Mutations in an antibody Fv against a RelE/ParE family toxin

A glutamate on a β-strand, flanked by hydrophobic residues and acidic loops, was the most distinctive residue of the site. The target was a type II toxin-antitoxin system RelE/ParE family toxin from Burkholderiales, or possibly one domain of it. All structures and outcomes here came from a computational model and remain unverified predictions.

Target sequence: MRRFAVSVLPEAEADIREAFLWYRERSPLAADGFRSEVSEAIDDLAESAGVWPRDEDDVYRRVLRRFPYTIHYELAESVVNVLAVAHHSRRPGFWRDR

Starting Fv: VH: QVQLQESGPGLVAPSQSLSITCTVSGFSLSDYAVNWVRQPPGKGLEWLGMIARKGSTYYNSALKSRLSISKDNSKSQVFLKMNSLHTDDTARYYCARQQGRVFRYWGQGTTVTVSS VL: DIVLTQSPASLSASVGETVTITCRASGNVNDYLAWYQQKQGKSPQLLVYYANRLVDGVPSRFSGSGSGTQYSLKINSLQPDDFGSYYCQHSKGRPYTFGGGTKLEIK

A model of the two together, with the target as the first chain:
């Protein structure tokens, strides 16, 4: 049984789609790689959500290996809420305003 | 396994200072923030302030001038100090461990009565 | 600071009835709203977080709902063990304010 139920908020799904389309215009191979890595990282949170670093507001971050993106999520009880999938140039905490 | 327990003076005279110790077990204070909440008799819950994992403190703005929160990670203790007590400060005082954005684990509370 | 207004302040109901407690926020709390139950002489206990998610072990007759500035806690098929006070709390940002509470008395 997976340790955590993972939910991806609509805004985070939009982040993924926006990044995918940006890569596809430049390299279809990179776009596929991005989609694969982000999907695997999110799926992996069902087992590993508690092990990643978090800020003072207890927002966790999982940095992707091959792409300059970070998955930002909250963890409460046994539920993961993915808040954002953000390029490293984005303002920290921007998801709180949307 | 997670536990918090408050220890305080019970009865305190007006104008004196209140000191309460929250002793924790089953977790490290370097991993979790601790919040202080009070409840006057027959009334609701009032957030007093908190100490973050890394030691930053935040306070209820109405009480900030009288409050001080500190901790000792090696002793697993969090401390609340309140100066210049009034009878209105009579309440049950709780510490609670923050988990995400909620207070999952609470101490049993300690009653402090401010009276001459 | 965000102010939470609970209603009603007190409520009497019979075992088996369904009751609803409301919490209105002075600003959008983006579902960062929790519900606590407090039985007389005891510490508060978390029931609901993120507006509608039950803590493990909380009976399914409890449910949270709402969004934005308006939230509710519903208790179906009220049991004697449900007697006590209920508080909403937001965690959109500090300070983490509580509602004024609702006292539920079972007749």
């Amino acid at each position: 049984m997976r340790r955590f139920a993972v939910s991806v908020l609509p805004e985070a799904e939009a982040d993924i789609r926006e990044a995918f389309l940006w890569y596809r215009e430049r390299s279809p191979l990179a776009a596929d790689g991005f989609r694969s890595e982000v999907s695997e990282a999110i799926d992996d949170l069902a087992e590993s959500a508690g092990v990643w670093p978090r800020d003072e507001d207890d927002v966790y971050r999982r940095v992707l290996r091959r792409f300059p993106y970070t998955i930002h999520y909250e963890l409460a009880e046994s539920v993961v809420n993915v808040l954002a999938v953000a390029h490293h140039s984005r303002r920290p905490g921007f998801w709180r305003d949307r | 396994q997670v536990q918090l327990q408050e220890s305080g003076p019970g009865l305190v005279a007006p104008s004196q200072s209140l000191s309460i110790t929250c002793t924790v077990s089953g977790f490290s204070l370097s991993d979790y923030a601790v919040n202080w909440v009070r409840q006057p008799p027959g009334k609701g819950l009032e957030w007093l302030g908190m100490i973050a994992r890394k030691g930053s403190t935040y306070y209820n703005s109405a009480l900030k001038s009288r409050l001080s929160i500190s901790k000792d990670n090696s002793k697993s203790q969090v401390f609340l100090k309140m100066n210049s007590l009034h009878t209105d400060d009579t309440a049950r005082y709780y510490c609670a461990r923050q988990q995400g954005r909620v207070f999952r684990y609470w101490g049993q509370g300690t009653t402090v009565t401010v009276s001459s | 600071d965000i102010v939470l207004t609970q209603s009603p302040a007190s409520l009497s109901a019979s075992v088996g009835e369904t009751v609803t407690i409301t919490c209105r926020a002075s600003g959008n709390v983006n579902d960062y709203l929790a519900w606590y139950q407090q039985k007389q002489g005891k510490s508060p206990q978390l029931l609901v977080y993120y507006a509608n998610r039950l803590v493990d072990g909380v009976p399914s007759r409890f449910s949270g709902s709402g969004s934005g500035t308006q939230y509710s806690l519903k208790i179906n098929s009220l049991q004697p063990d449900d007697f006590g006070s209920y508080y909403c709390q937001h965690s959109k940002g500090r300070p983490y304010t509580f509602g004024g509470g609702t006292k539920l008395e079972i007749k």

The prefixes H: and L: mark the antibody's heavy and light chains, and residues without a prefix belong to the target. Numbering is sequential along each chain rather than by an antibody scheme.

That glutamate, Glu74, began with a salt bridge to H:Arg101 and a hydrogen bond to L:Tyr32. Nearby, H:Arg53 paired with Asp58, H:Arg104 with Glu77 and L:Arg94 with Asp57. Each variant was built on and compared with the incumbent, the best design up to that point.

Variant 1. L:p.Asn30Leu changed a CDR-L1 residue that grazed Arg96 and Arg98, and L:p.Val55Asp a CDR-L2 residue that packed against Glu77. The variant was far inferior by the score. It had no reliable docked position, so its contacts were unknown, but placing a carboxylate beside Glu77 may have caused repulsion.

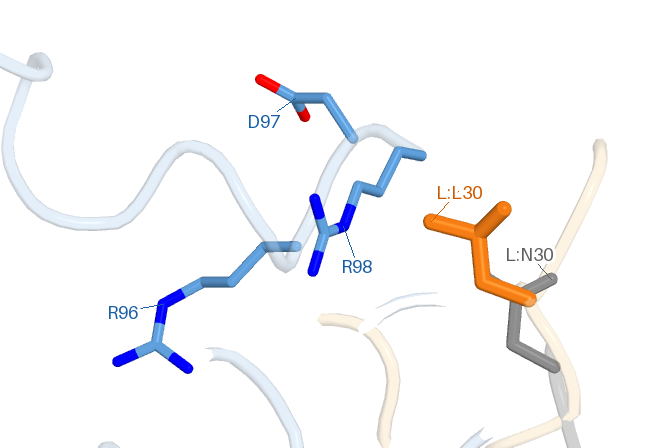
L:p.Asn30Leu near Arg96, Asp97 and Arg98, with the old side chain gray, the new one orange and target residues blue. These views use one predicted model apiece and draw its polar contacts as dashes; the discussion ignores those that don't recur across predictions.

Variant 2. H:p.Ala52Thr in CDR-H2 and H:p.Gln99Asn in CDR-H3 replaced residues with no consistent target contact. The modelled interface improved, and this became the incumbent. H:Thr52 packed against Glu56 and hydrogen-bonded to it, while H:Asn99 bonded to Glu77. Short polar side chains apparently suited these acidic loops, though either mutation could have supplied the gain.

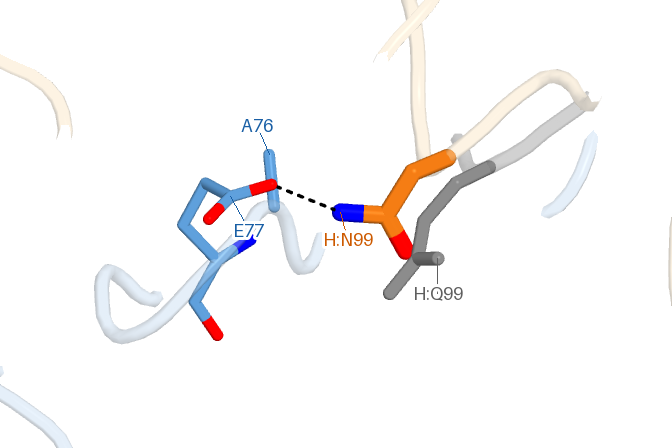
H:p.Gln99Asn beside Ala76 and Glu77.

Variant 3. H:p.Gly100Ala added a methyl group where CDR-H3 brushed Asp58, Leu75 and Ala76, and L:p.Asp31Val altered a CDR-L1 residue without a steady partner. The pair was predicted to bind better and was carried forward. The H:Ala100 backbone bonded to Asp58, H:Asn99 bonded to the Leu75 backbone, H:Val102 packed against Ala76, and H:Asp31 gained a salt bridge with Arg54. L:Tyr32 lost Glu74, and L:Tyr50 lost Ala76. Alanine may have steadied the loop. L:Val31 still made no lasting contact, but removing a negative charge near an acidic site could also have helped.

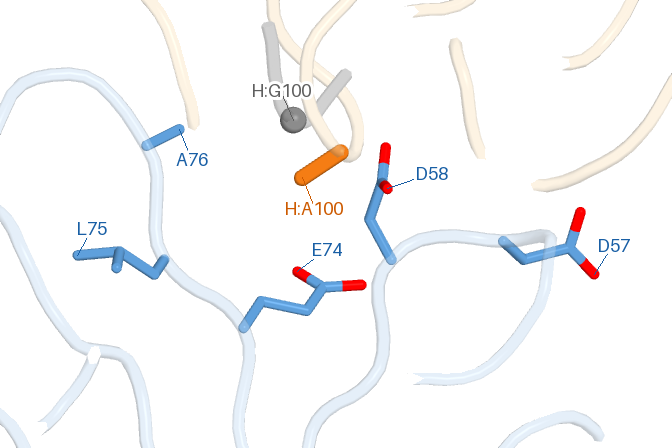
H:p.Gly100Ala among Asp58, Glu74, Leu75 and Ala76.

Variant 4. H:p.Ala100Tyr enlarged the residue whose backbone bonded to Asp58, and L:p.Tyr49Ser shrank a framework residue lying against Glu77. By the model, binding became far less likely. No dependable pose emerged. Crowding at H:100, lost packing at L:49, or both could have been responsible.

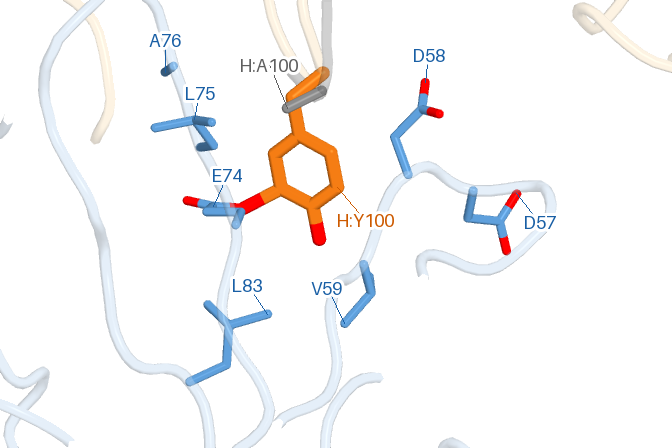
H:p.Ala100Tyr with Asp58, Glu74, Leu75 and Ala76.

Variant 5. H:p.Ser56Lys replaced a CDR-H2 hydrogen-bond partner of Glu56. L:p.Arg53Ile replaced a CDR-L2 residue that bonded to Ser7 and packed against Val79. The modelled interface deteriorated. Despite its opposite charge, H:Lys56 hardly reached Glu56, and L:Ile53 kept only Val79. CDR-H3 also lost its bonds to Asp58 and Leu75, so the cost probably extended beyond the mutated positions.

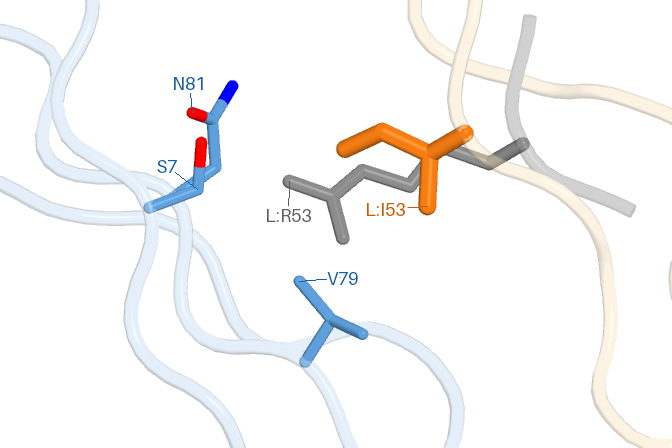
L:p.Arg53Ile near Ser7, Val79 and Asn81.

Variant 6. H:p.Arg53Tyr changed the CDR-H2 arginine that paired with Asp58 and bonded to the backbones of Arg54 and Asp55, despite lying near the positive charge of Arg54. L:p.Asn30Tyr changed a residue in faint contact with Glu11 and Arg98. Predicted binding was worse. H:Tyr53 packed along Arg54 to Glu56 but kept only the Arg54 backbone bond, while L:Tyr30 packed against Asp97 and Arg98 and bonded to the Asp97 backbone. The added packing seemingly could not offset the lost salt bridge and the loss of the H:Asn99 bond to Leu75.

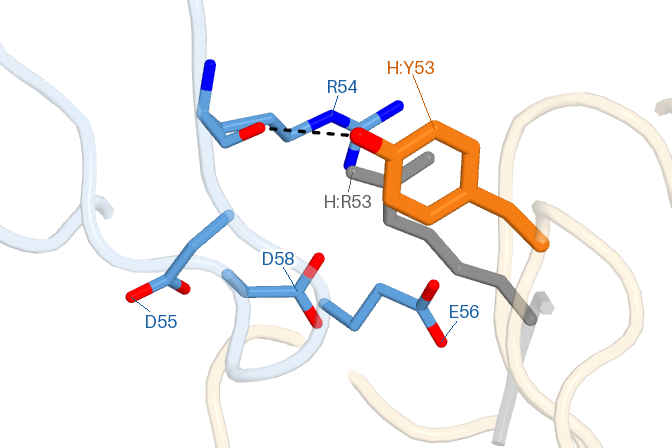
H:p.Arg53Tyr beside Arg54, Asp55, Glu56 and Asp58.

Variant 7. H:p.Arg53Glu reversed the charge of the same partner of Asp58, and H:p.Tyr58Ile changed a CDR-H2 residue that skimmed Glu56. The score put this variant far below the incumbent. The model could not place it with confidence. A glutamate facing Asp55, Glu56 and Asp58 would plausibly have been repelled.

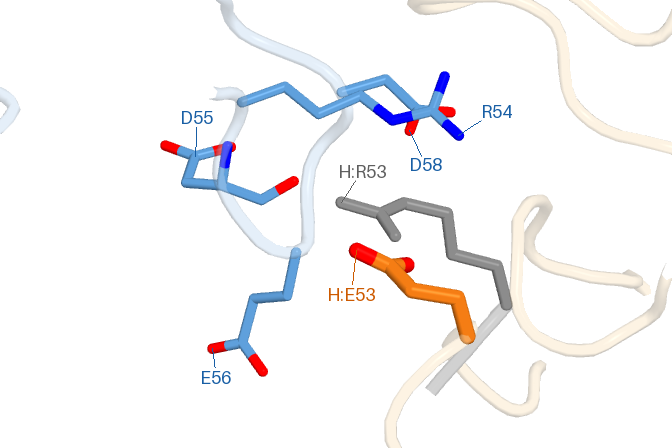
H:p.Arg53Glu with Arg54, Asp55, Glu56 and Asp58.

Variant 8. H:p.Arg101Glu replaced the CDR-H3 residue that packed against Glu74 and formed a salt bridge with it. L:p.Asn30Val replaced the marginal neighbor of Glu11 and Arg98. The variant was predicted to bind far worse. H:Glu101 sat close to Glu74, turning attraction into likely repulsion, and the CDR-H3 bonds to Asp58 and Leu75 disappeared. L:Val30 only grazed Arg98, making the charge reversal the likelier cause.

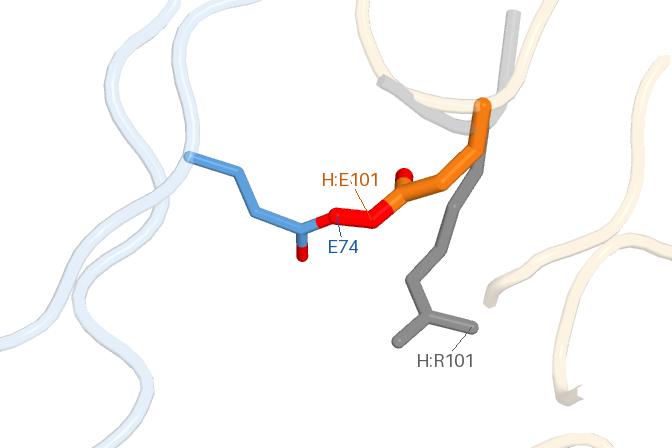
H:p.Arg101Glu next to Glu74.

Variant 9. Within CDR-H3, H:p.Asn99His changed the partner of the Leu75 backbone, and H:p.Arg104Pro the residue that packed and paired with Glu77. The modelled interface deteriorated sharply. H:His99 bonded to the backbones of Leu75 and Glu77 and packed against Ala76, but H:Pro104 made no steady contact, and H:Ala100 lost its bond to Asp58. The missing salt bridge, or a loop reshaped by proline, probably outweighed the additions.

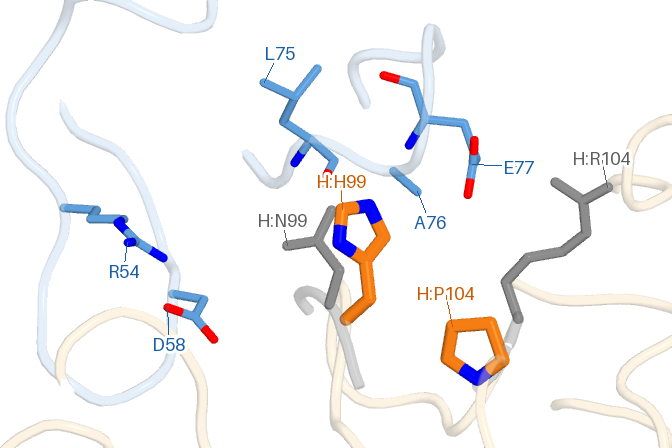
H:p.Asn99His and H:p.Arg104Pro near Asp58, Leu75, Ala76 and Glu77.

Variant 10. H:p.Thr52Lys and H:p.Asn99Trp replaced short residues that hydrogen-bonded to Glu56 and the Leu75 backbone, respectively. This design was far less likely to bind, by the model. H:Lys52 formed salt bridges with Glu56 and Asp57, and H:Trp99 packed against Ala76 and Glu77 without the Leu75 bond. These contacts did not explain so large a drop, although both side chains may have been too bulky.

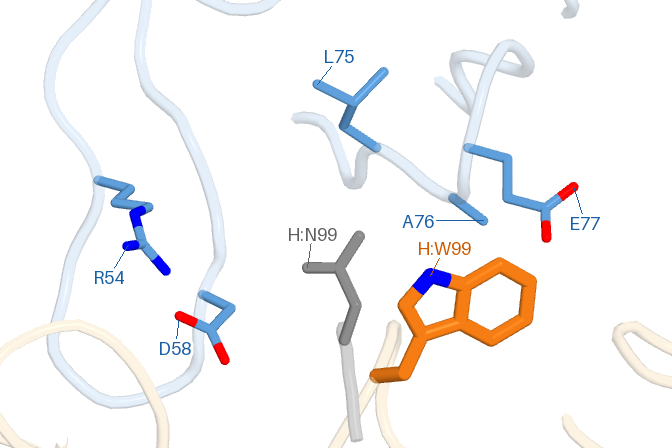
H:p.Asn99Trp beside Leu75, Ala76 and Glu77.

Variant 11. L:p.Tyr32Phe removed the hydroxyl from a CDR-L1 ring that now only brushed Leu9, Glu74 and Leu83. L:p.Arg53Tyr changed the residue touching Ser7 and Val79. The result was superior by the score and became the incumbent. L:Phe32 packed against Leu83, L:Tyr53 kept Val79, and L:Tyr49 and L:Tyr50 both gained Ala76. The Ser7 bond, the H:Asp31 salt bridge and the H:Val102 packing were lost. Together, the rings probably covered the hydrophobic strand face better.

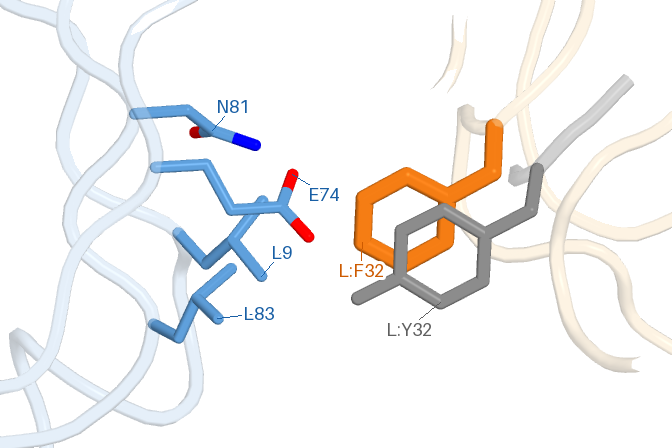
L:p.Tyr32Phe with Leu9, Glu74, Asn81 and Leu83.

Variant 12. L:p.Tyr49Phe altered a ring lying on Ala76, Glu77 and Val79. L:p.Tyr50Trp altered its CDR-L2 neighbor, which bonded to Glu74 and packed against Ala76, Val79 and Asn81. The model rated binding less likely. L:Phe49 kept the same partners, while L:Trp50 extended its packing to Glu74 and Leu75 but lost the hydrogen bond. H:Arg101 and H:Arg104 stopped packing against their glutamates, suggesting that the larger ring disturbed the fit.

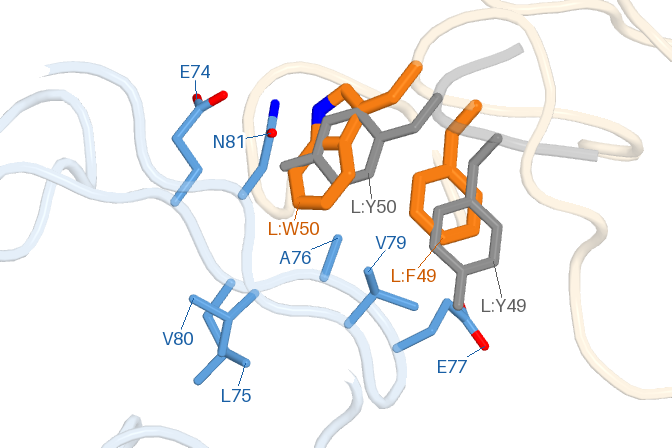
L:p.Tyr50Trp and L:p.Tyr49Phe with Glu74, Ala76, Glu77, Val79 and Asn81.

Variant 13. H:p.Ala100His changed the backbone partner of Asp58, and L:p.Tyr53His the ring resting on Val79. Far worse binding was predicted. H:His100 bonded to Glu74 and the Asp58 backbone and packed against both residues and Ala76. L:His53 retained Val79, while H:Arg53 lost its bond to the Arg54 backbone. The contacts left the size of the loss unexplained, though crowding at H:100 would also fit variant 4.

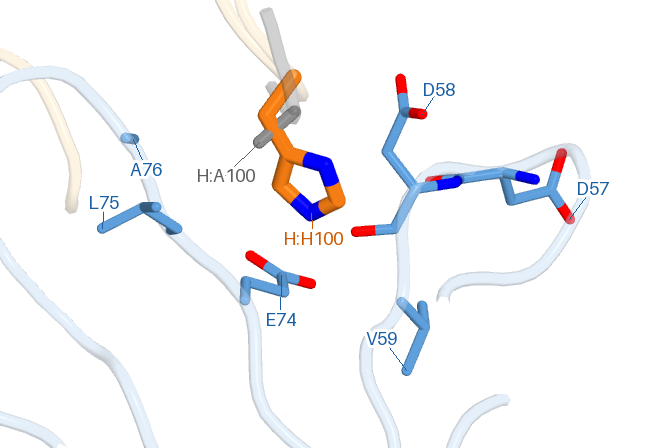
H:p.Ala100His among Asp58, Glu74, Leu75 and Ala76.

Variant 14. H:p.Asp31Glu lengthened a CDR-H1 residue whose backbone bonded to Arg54. L:p.Tyr50His replaced the tyrosine spanning Glu74, Ala76, Val79 and Asn81. The variant proved far inferior by the score. H:Glu31 preserved the backbone bond, but L:His50 touched only Asn81. The smaller ring probably could neither reach Glu74 nor cover the hydrophobic residues.

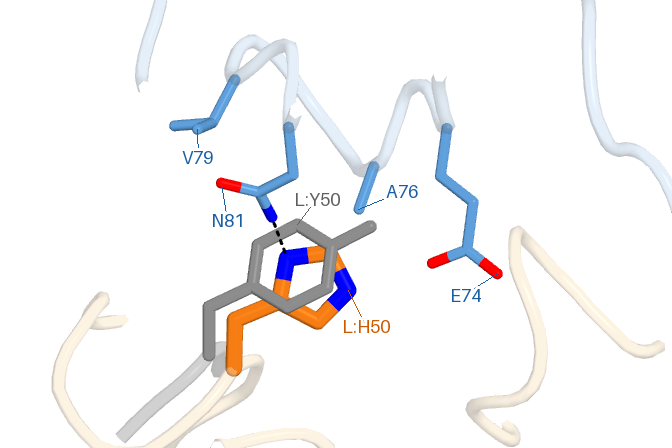
L:p.Tyr50His near Glu74, Ala76, Val79 and Asn81.

Variant 15. H:p.Lys54Gly removed a CDR-H2 side chain that packed against Glu56, and L:p.Asn52Lys changed a CDR-L2 residue with no regular contact. Predicted binding was essentially unchanged, and the incumbent stayed. H:Gly54 barely met Glu56, and L:Lys52 found no partner. The lysine packing seemed dispensable, unless the two effects cancelled.

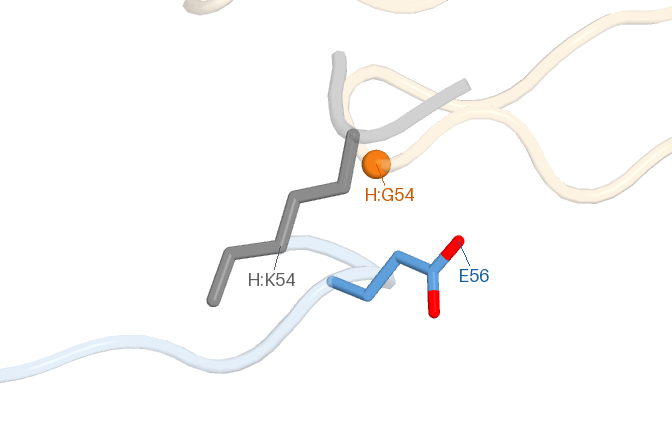
H:p.Lys54Gly beside Glu56.

Variant 16. H:p.Asp31Leu removed the charge from the backbone partner of Arg54, and L:p.Tyr50Phe removed the hydroxyl that bonded to Glu74. The modelled interface deteriorated greatly. H:Leu31 kept its backbone bond, and L:Phe50 still packed against Ala76, Val79 and Asn81. Only the Glu74 bond vanished, as it had with tryptophan and histidine. This pointed to the hydroxyl, although a cost at H:31 could not be excluded.

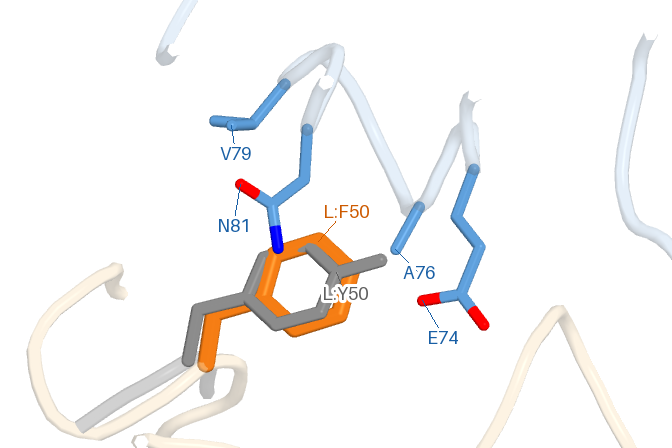
L:p.Tyr50Phe with Glu74, Ala76, Val79 and Asn81.

Variant 17. H:p.Ala100Arg put a long, charged side chain on the residue bonded to Asp58, and L:p.Tyr53Leu replaced the ring on Val79. By the model, the variant was much less likely to bind. It had no trustworthy pose. Arginine may have lacked room despite the nearby acids, though the leucine could have contributed.

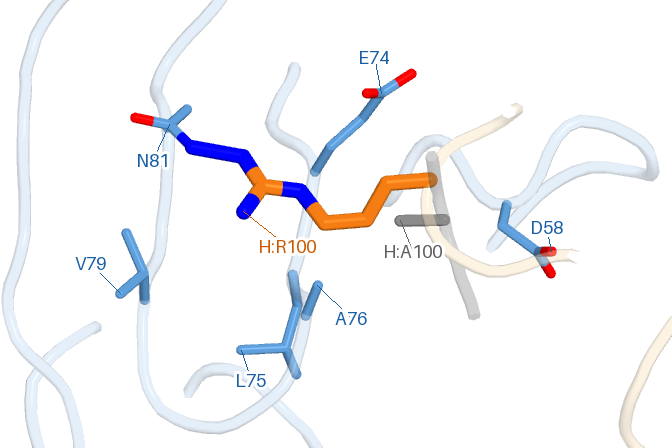
H:p.Ala100Arg near Asp58, Glu74, Leu75 and Ala76.

The best design overall was variant 11, which was far superior to the start by the score and had a confidently predicted interface. It carried H:p.Ala52Thr, H:p.Gln99Asn, H:p.Gly100Ala, L:p.Asp31Val, L:p.Tyr32Phe and L:p.Arg53Tyr.

Final Fv: VH: QVQLQESGPGLVAPSQSLSITCTVSGFSLSDYAVNWVRQPPGKGLEWLGMITRKGSTYYNSALKSRLSISKDNSKSQVFLKMNSLHTDDTARYYCARQNARVFRYWGQGTTVTVSS VL: DIVLTQSPASLSASVGETVTITCRASGNVNVFLAWYQQKQGKSPQLLVYYANYLVDGVPSRFSGSGSGTQYSLKINSLQPDDFGSYYCQHSKGRPYTFGGGTKLEIK

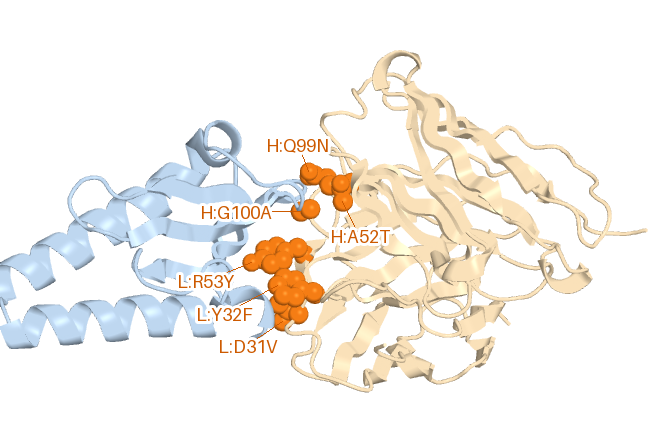
The whole final complex, with the target pale blue, the binder pale orange and side chains that differ from the start as orange spheres.

Because mutations came in pairs, preferences at single positions remained inferences. The predictions favored arginines facing the target's acids: H:Arg101 at Glu74, H:Arg53 at Asp58 and H:Arg104 at Glu77, with L:Arg94 at Asp57 retained but never varied. They favored short polar residues at H:52 and H:56 for Glu56, asparagine at H:99 for the Leu75 backbone, and a small alanine at H:100. On the strand face they favored aromatic rings, with L:Phe32 on Leu83 and tyrosines at L:49, L:50 and L:53 over Ala76 and Val79, the L:Tyr50 hydroxyl also bonding to Glu74. They argued against negative charges beside the acidic residues, bulk at H:99 or H:100, lysine at H:52 or H:56, and giving up an arginine salt bridge or the L:Tyr50 hydroxyl for extra packing.